Client: My target is a GFA family protein with this sequence: MRLPQTGGCQCGKVRYALTEEPQSVYTCHCTACQRWTSSAFSMGLVVPETAIRLSGVEPKRLQRVADSGRVNTRLVCPECGCWICGIPRDGLVRVRAGSLDDTSWLRPTRHIWTRSKQPWIIFAPSDEVFEAQPPT

The starting design is a 91-residue minibinder: GIDPDKPENIMAMIRTMSEEDIEQEMDKLDEFEGESYEDDFAVGAIALAIKKIFLANNPGASKDELRQARAQFFQRYSDKELREMVAEARQ

Folding the sequences together gives this model.
């Protein structure tokens, strides 16, 4: 793939550019991701916070407090509601892979929260599969 | 009662807890969307410690009240600080 990789929301008001290759492309099968995306899973990619440049309209911050007390924050377009990315955590940003302008190079190789995956989903044998959060 | 907002009280409570107790609490926590945490065990240990302290102080507390008490603690510290706190308590 070529850099920069660009993306944004459905209406075009929130835009971004990625200046580095993703460190990881993954799927999350948790029930929150299924609900938020209305899909069997979400697909994300991981970049350093210095490698994403947001432009256009400032995203809206939506928060959910998990049972643990940790706060999940989603950045969404205030006009069309598309979920674009999270906030930085440990210097990394998780971007919704489907918001890229060019998705033809995406190949997720890590799959997390698979204890709640839809039963019809099958992963390639070489992929990393984690029942919950991967260990560090 | 014991103040669950003070890290020294959280660390002291963690020292009384087994790895099995922490793992059982982790199984009860709902999923945190976000792709990965650096150390889910550390989050589970702190969450259980807060639960034990908070419910001792507030026996009739609701699930929402516990969630907010946990959130109050987690908002004060970075993920790195939380991991270091648990590692120190368990050495």
């Amino acid at each position: 793939m070529r850099l920069p990789q660009t993306g944004g929301c459905q209406c075009g008001k929130v835009r971004y550019a990625l200046t580095e290759e993703p460190q990881s492309v993954y799927t999350c099968h948790c029930t929150a991701c299924q609900r938020w995306t209305s899909s069997a899973f979400s697909m994300g990619l991981v970049v350093p916070e210095t490698a994403i440049r947001l432009s256009g309209v400032e995203p809206k911050r939506l928060q959910r407090v998990a049972d643990s007390g940790r706060v999940n924050t989603r950045l969404v377009c205030p006009e069309c509601g598309c979920w674009i990315c999270g906030i930085p955590r440990d210097g990394l940003v998780r971007v919704r892979a489907g918001s890229l302008d060019d998705t033809s190079w995406l190949r997720p190789t890590r799959h997390i929260w698979t204890r709640s995956k839809q039963p019809w989903i099958i992963f390639a044998p070489s992929d990393e599969v984690f029942e919950a959060q991967p260990p560090t | 009662g014991i103040d669950p907002d003070k890290p020294e009280n959280i660390m002291a409570m963690i020292r009384t807890m087994s790895e099995e107790d922490i793992e059982q609490e982790m199984d009860k926590l709902d999923e945190f969307e976000g792709e990965s945490y650096e150390d889910d065990f550390a989050v589970g240990a702190i969450a259980l410690a807060i639960k034990k302290i908070f419910l001792a102080n507030n026996p009739g507390a609701s699930k929402d009240e516990l969630r907010q008490a946990r959130a109050q603690f987690f908002q004060r510290y970075s993920d790195k600080e939380l991991r270091e706190m648990v590692a120190e308590a368990r050495q």

How does it sit on the target?

Consultant: Binder helix 4 lies along target residues Val65 to Arg70, using its own Arg67, Arg70, Ala71 and Phe74. The binder loop from Asp30 to Glu35 reaches target Tyr26, Cys30, Arg64 and Trp113, while helix 3 meets target Gln133. All structures here are predicted, and each change in binding is a computer model's judgment of them, with nothing measured.

Client: What does E33D do? Binder Glu33 only grazes target Asn72.

Consultant: The mutant ranks about level with the parent sequence, meaning the best design so far, and is not kept. Asp33 brushes target Cys28, Cys30, Cys33 and Trp83. Neither acid is firmly engaged in this pose, which may explain the tie.

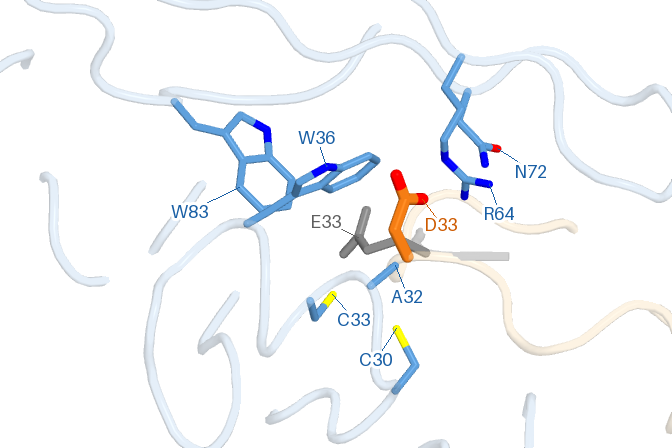
E33D near target Cys30, Cys33, Asn72 and Trp83, with the old side chain gray, the new one orange and target residues blue. Throughout, dashed lines are the polar contacts of just the one model drawn; some don't hold up in repeat predictions, and the text doesn't count them.

Client: And D79M? Binder Asp79 forms salt bridges with target Arg70 and Arg89, but sits near target Asp90.

Consultant: The ranking hardly moves, so Asp79 stays. Met79 just skims target Arg70. Losing the attractions may be offset by losing the repulsion.

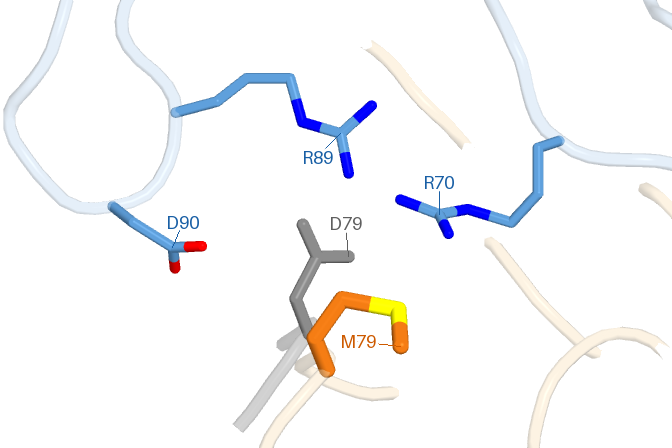
D79M beside target Arg70, Arg89 and Asp90.

Client: What about E31W with F32Y? Binder Glu31 touches target Cys30 and Trp113, and Phe32 lies against target Arg70, Val71, Asn72 and Arg89.

Consultant: The pair ranks about the same and is set aside. Trp31 keeps the Trp113 contact, while Tyr32 meets target Ala32, Trp36, Ala66 and Asn72 and bonds through its backbone to Gln133. The bigger side chains seem to trade contacts evenly.

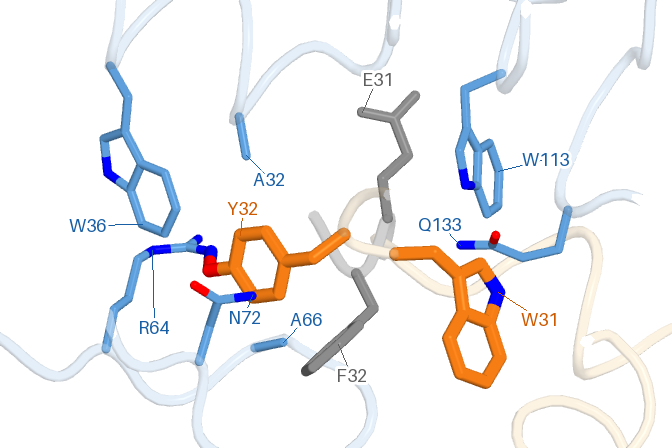
E31W and F32Y among target Trp36, Asn72, Trp113 and Gln133.

Client: The binder's own Arg70 hydrogen-bonds to the backbone of target Asp67 and rests on Ser68. How does R70L fare?

Consultant: It ranks worse and is dropped. No reliable pose emerges, so the leucine's contacts are unknown. Its side chain cannot donate that hydrogen bond, a plausible cause.

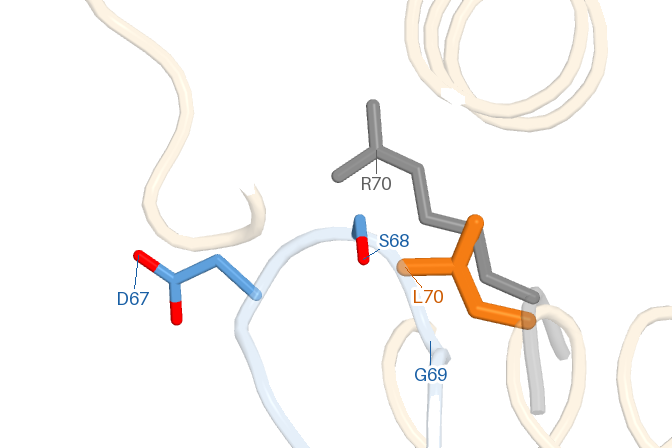
R70L, overlaid on the parent sequence's pose, by target Asp67, Ser68 and Gly69.

Client: And L29T, where binder Leu29 leans on target Asp67 and Ser68?

Consultant: There is no real change, and Leu29 stays. Thr29 still reaches Ser68, and polar contacts form elsewhere, so leucine's full bulk appears dispensable.

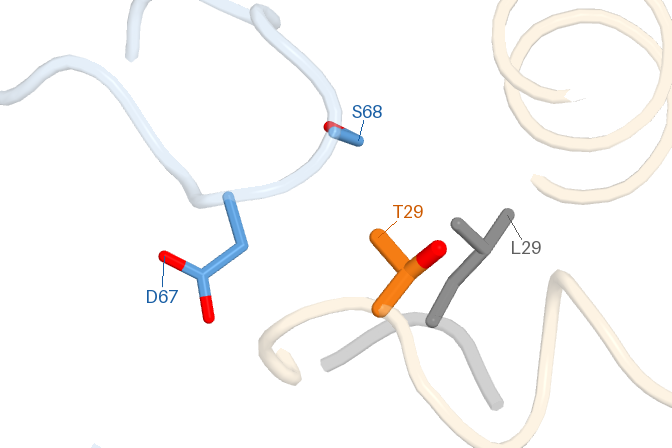
L29T next to target Asp67 and Ser68.

Client: What about D30Q with D40A? Binder Asp30 pairs with target Arg64 and bonds to the backbone of Asp67, close to that residue's negative charge. Binder Asp40 touches target Gln133.

Consultant: This mutant ranks far better and becomes the parent sequence. The pose shifts: Gln30 hydrogen-bonds to target Thr31 and Ser116 and lies against Cys30 and Trp113, while Ala40 still touches Gln133. Binder Asp27 now reaches target Trp113, and binder Glu31 bonds to target Ser68. Shedding two negative charges may let the binder settle differently, but neither substitution can be credited alone.

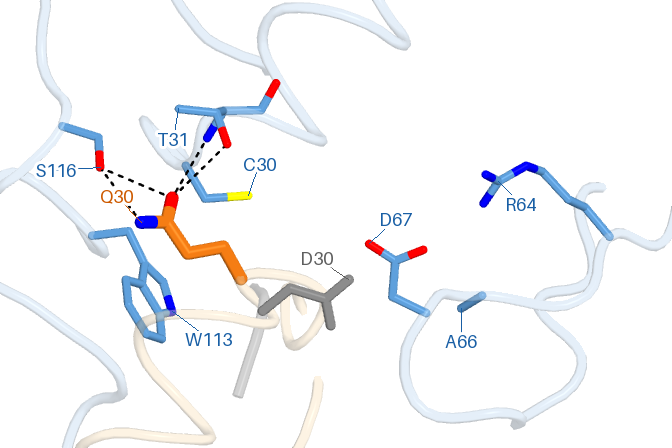
D30Q with target Cys30, Thr31, Arg64, Asp67, Trp113 and Ser116.

Client: Then Q30N with R83N? Binder Gln30 has those bonds to target Thr31 and Ser116, while binder Arg83 has no lasting contact in this pose.

Consultant: Together they rank far worse and are discarded. Asn30 bonds to target Thr31 and Ala32 but misses Cys30, Trp113 and Ser116, and Asn83 finds no partner. The shorter reach at position 30 is a likely cause, though it is not isolated.

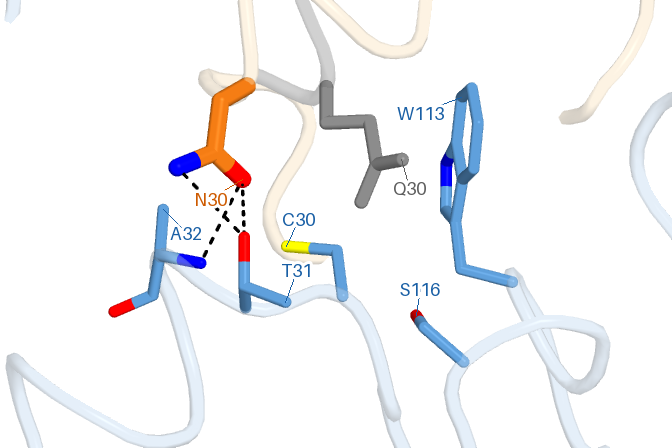
Q30N near target Thr31, Ala32, Trp113 and Ser116.

Client: How about E31P with F32Y? Binder Glu31 now bonds to target Ser68 and pairs with target Arg70, and the Phe32 backbone bonds to target Gln133.

Consultant: The mutant ranks far worse, so the parent sequence stands. Pro31 touches target Trp113, and Tyr32 turns to target Asn72, Thr73 and Arg89, giving up the Gln133 bond. Proline may constrain the loop unfavorably, although the tyrosine could also matter in this pose.

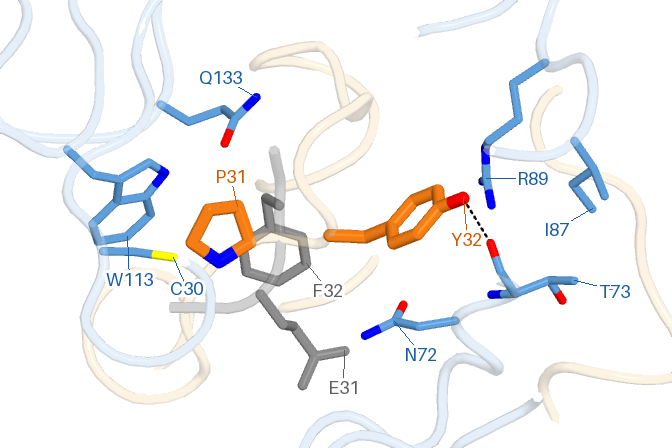
E31P and F32Y amid target Asn72, Thr73, Arg89, Trp113 and Gln133.

Client: Binder Phe74, in helix 4, covers target Ser68, Gly69 and Arg70. What does F74I do?

Consultant: It ranks better and is carried forward. Ile74 keeps target Gly69 and Arg70, and neighboring binder Gln75 gains a hydrogen bond to the Gly69 backbone. A smaller hydrophobic side chain may let the helix fit this turn more closely.

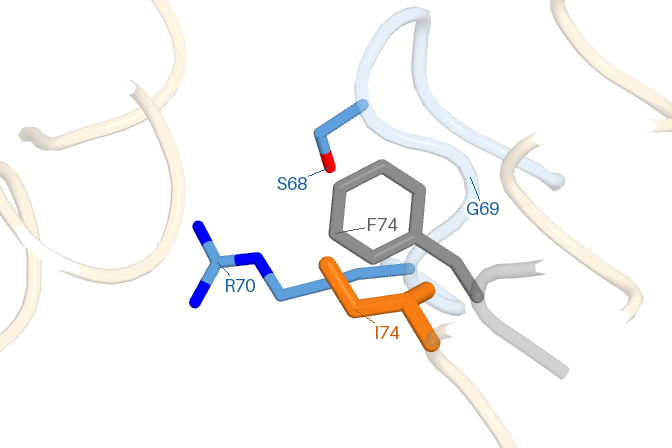
F74I against target Ser68, Gly69 and Arg70.

Client: And A71T? Binder Ala71 also sits against target Gly69.

Consultant: That one ranks worse, so Ala71 stays. Thr71 bonds to the Gly69 backbone, but binder Gly34 loses its backbone bond to target Arg94. The added bulk may nudge the binder out of place.

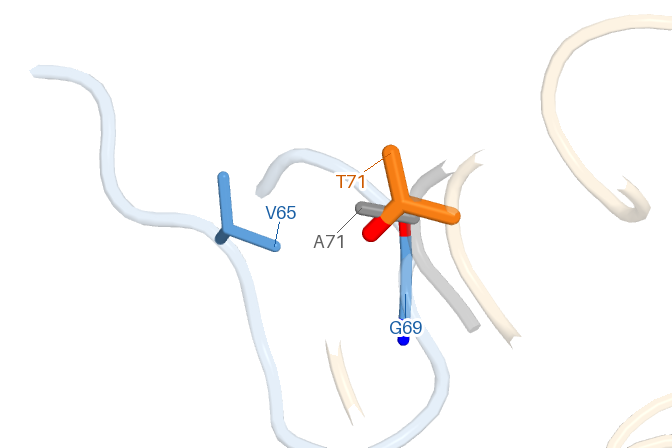
A71T beside target Val65 and Gly69.

Client: What about E33V? Binder Glu33 now hydrogen-bonds to target Tyr26 and Ser42, touches Cys28 and Cys33, and forms a salt bridge with Arg96.

Consultant: It ranks far worse and is dropped. Val33 touches target Tyr26 and Cys28 but makes none of the polar interactions. Glu33, only loosely engaged at the start, appears to be an anchor in the current pose.

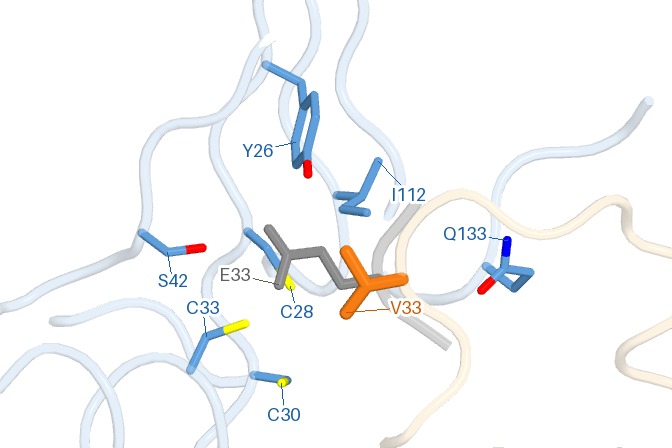
E33V among target Tyr26, Cys28, Cys33 and Ser42.

Client: Binder Lys63, in helix 4, pairs with target Asp67. How does K63S compare?

Consultant: It comes out about even, and Lys63 remains. Ser63 has no stable contact. The salt bridge may be expendable because binder Arg67 also pairs with that aspartate.

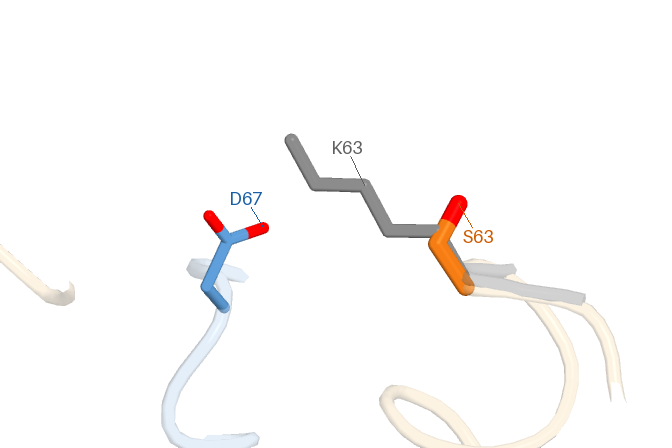
K63S near target Asp67.

Client: And D39T? Binder Asp39, in helix 3, lies close to target Asp90.

Consultant: This mutant ranks better and takes over as the parent sequence. Thr39 hydrogen-bonds to Asp90, and binder Asp79 regains its salt bridge with target Arg70. Turning a repulsion into a hydrogen bond probably explains the gain.

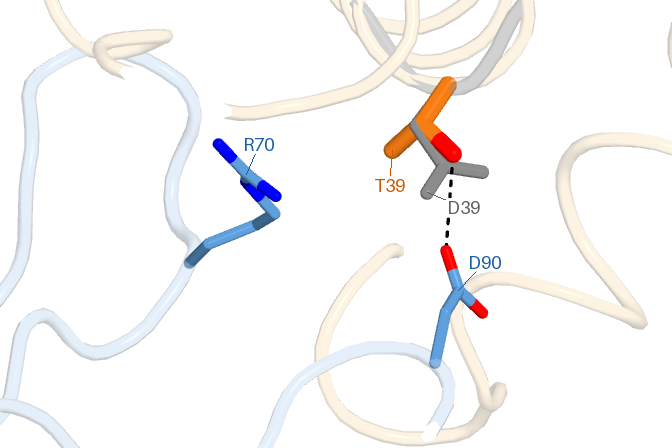
D39T with target Arg70 and Asp90.

Client: What does E35R do? Binder Glu35 pairs with target Arg70, and its backbone bonds to target Gln133.

Consultant: The charge reversal ranks far worse and is not kept. Arg35 lies against target Arg70 and Arg89, where the positive charges likely repel, and binder Gln30 and Glu31 have their hydrogen bonds disturbed.

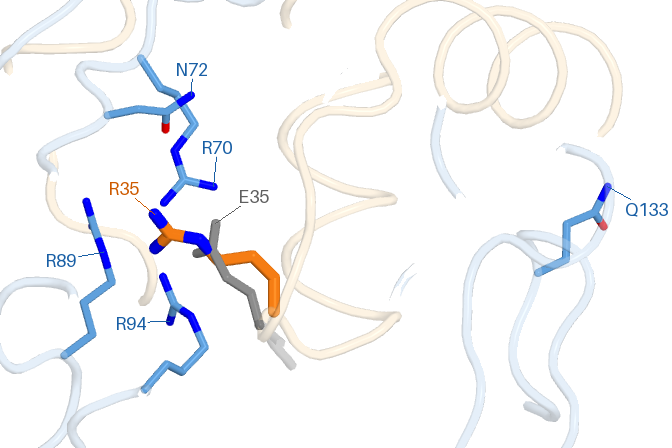
E35R near target Arg70, Arg89 and Gln133.

Client: Binder Val43, in helix 3, rests against target Arg70. What about V43D?

Consultant: It ranks far worse, so Val43 stays. Asp43 does form a salt bridge with that arginine, but this may not repay the loss of nonpolar contact and the cost of stripping water from a carboxylate.

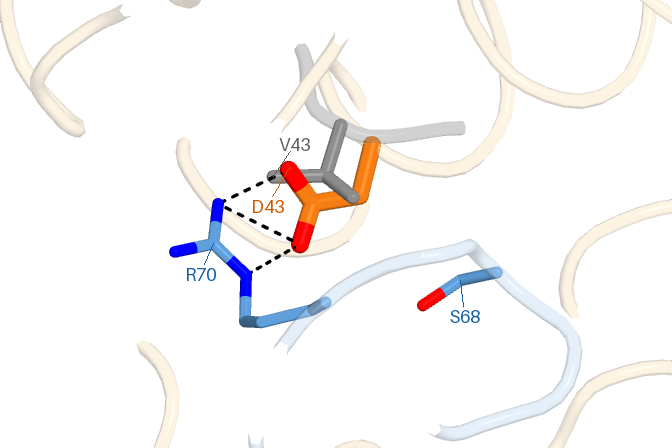
V43D beside target Ser68 and Arg70.

Client: And E31N alone, given binder Glu31's bonds to target Ser68 and Arg70?

Consultant: The ranking is essentially unchanged, and Glu31 is retained. Asn31 merely touches target Ala32, while binder Gln30 picks up target Cys30 and Trp113. The loop seems able to compensate by rearranging.

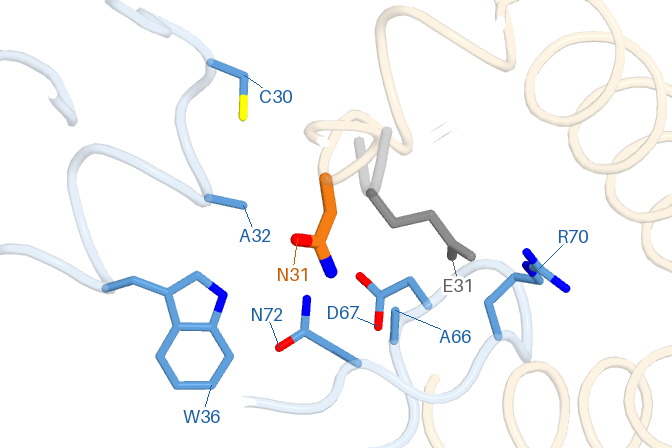
E31N near target Cys30, Ala32 and Arg70.

Client: What about E31D with E35Y? Both binder glutamates pair with target Arg70.

Consultant: The mutant roughly ties with the parent sequence, which stays. Asp31 bonds to target Asn72 and pairs with Arg74. Tyr35 lies along target Arg70 and Arg89, bonds to Asn72 and keeps the backbone bond to Gln133. Position 35 apparently can do without an acid, at least in this combination.

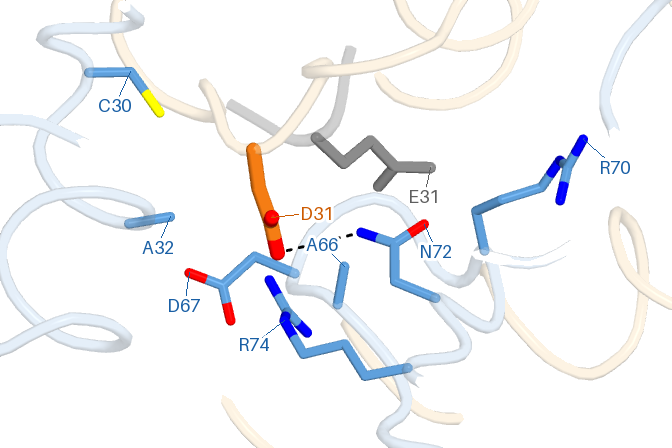
E31D with target Ala32, Arg70, Asn72 and Arg74.

Client: Binder Arg67 contacts target Val65 and Ala66 and pairs with Asp67. How does R67K do?

Consultant: It ranks much the same and is not adopted. Lys67 touches the same residues, though it nears target Arg64, and neither it nor binder Lys63 pairs with Asp67. A long side chain lying along this stretch may matter more than the salt bridges.

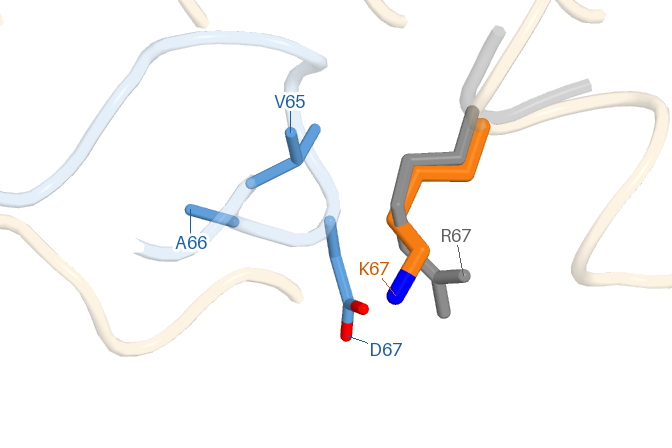
R67K along target Val65, Ala66 and Asp67.

Client: And A40E, where binder Ala40 touches target Gln133?

Consultant: It ranks far worse, leaving Ala40 in place. Glu40 keeps that contact and pairs with target Arg70, but binder Glu35 loses its own bridge to that arginine, and binder Asp27 leaves target Trp113. An acid here may compete with the loop, which fits the earlier gain when Asp40 was replaced, without proving its cause.

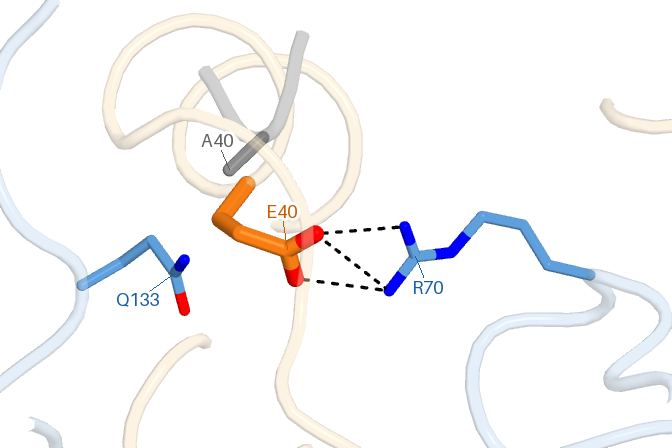
A40E beside target Arg70 and Gln133.

Client: Which design is best overall?

Consultant: The one carrying D30Q, D39T, D40A and F74I. It ranks far better than the start, and its interface is predicted with confidence: GIDPDKPENIMAMIRTMSEEDIEQEMDKLQEFEGESYETAFAVGAIALAIKKIFLANNPGASKDELRQARAQFIQRYSDKELREMVAEARQ

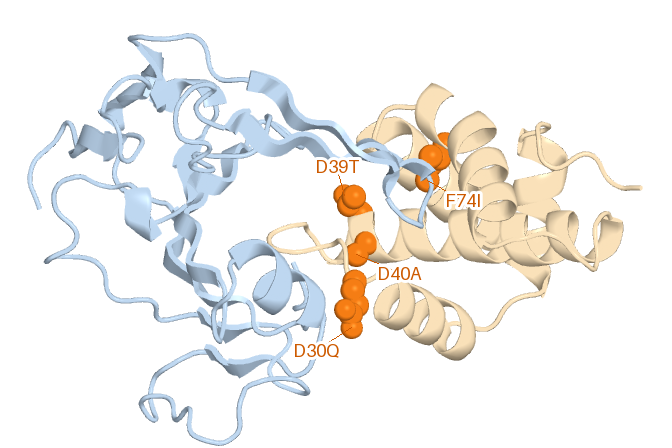
The final complex, with the target pale blue, the binder pale orange and the side chains from D30Q, D39T, D40A and F74I as orange spheres.

Client: So what does this target want from a binder?

Consultant: The predictions favor a polar binder loop, with Glu33 reaching target Tyr26, Ser42 and Arg96, and backbone bonds to target Arg94 and Gln133. They also favor glutamine at binder position 30, by target Thr31, although that evidence comes only from paired substitutions.

Against the target's Asp67 to Arg70 turn, they favor binder Arg70 as a hydrogen-bond donor, a small Ala71 and a compact, hydrophobic Ile74. Binder helix 3 does best with uncharged side chains at three places: Thr39 by target Asp90, Ala40 by target Gln133 and Val43 on target Arg70. Binder positions 29, 31, 63, 67 and 79 each tolerate the single substitution tried there.

For predicted binding, avoid acids at binder positions 39, 40 and 43, arginine at 35, threonine at 71, nonpolar replacements at 33 or 70, and the pairs Q30N with R83N and E31P with F32Y. A new salt bridge or hydrogen bond is not enough on its own: several mutants gain one and still rank worse.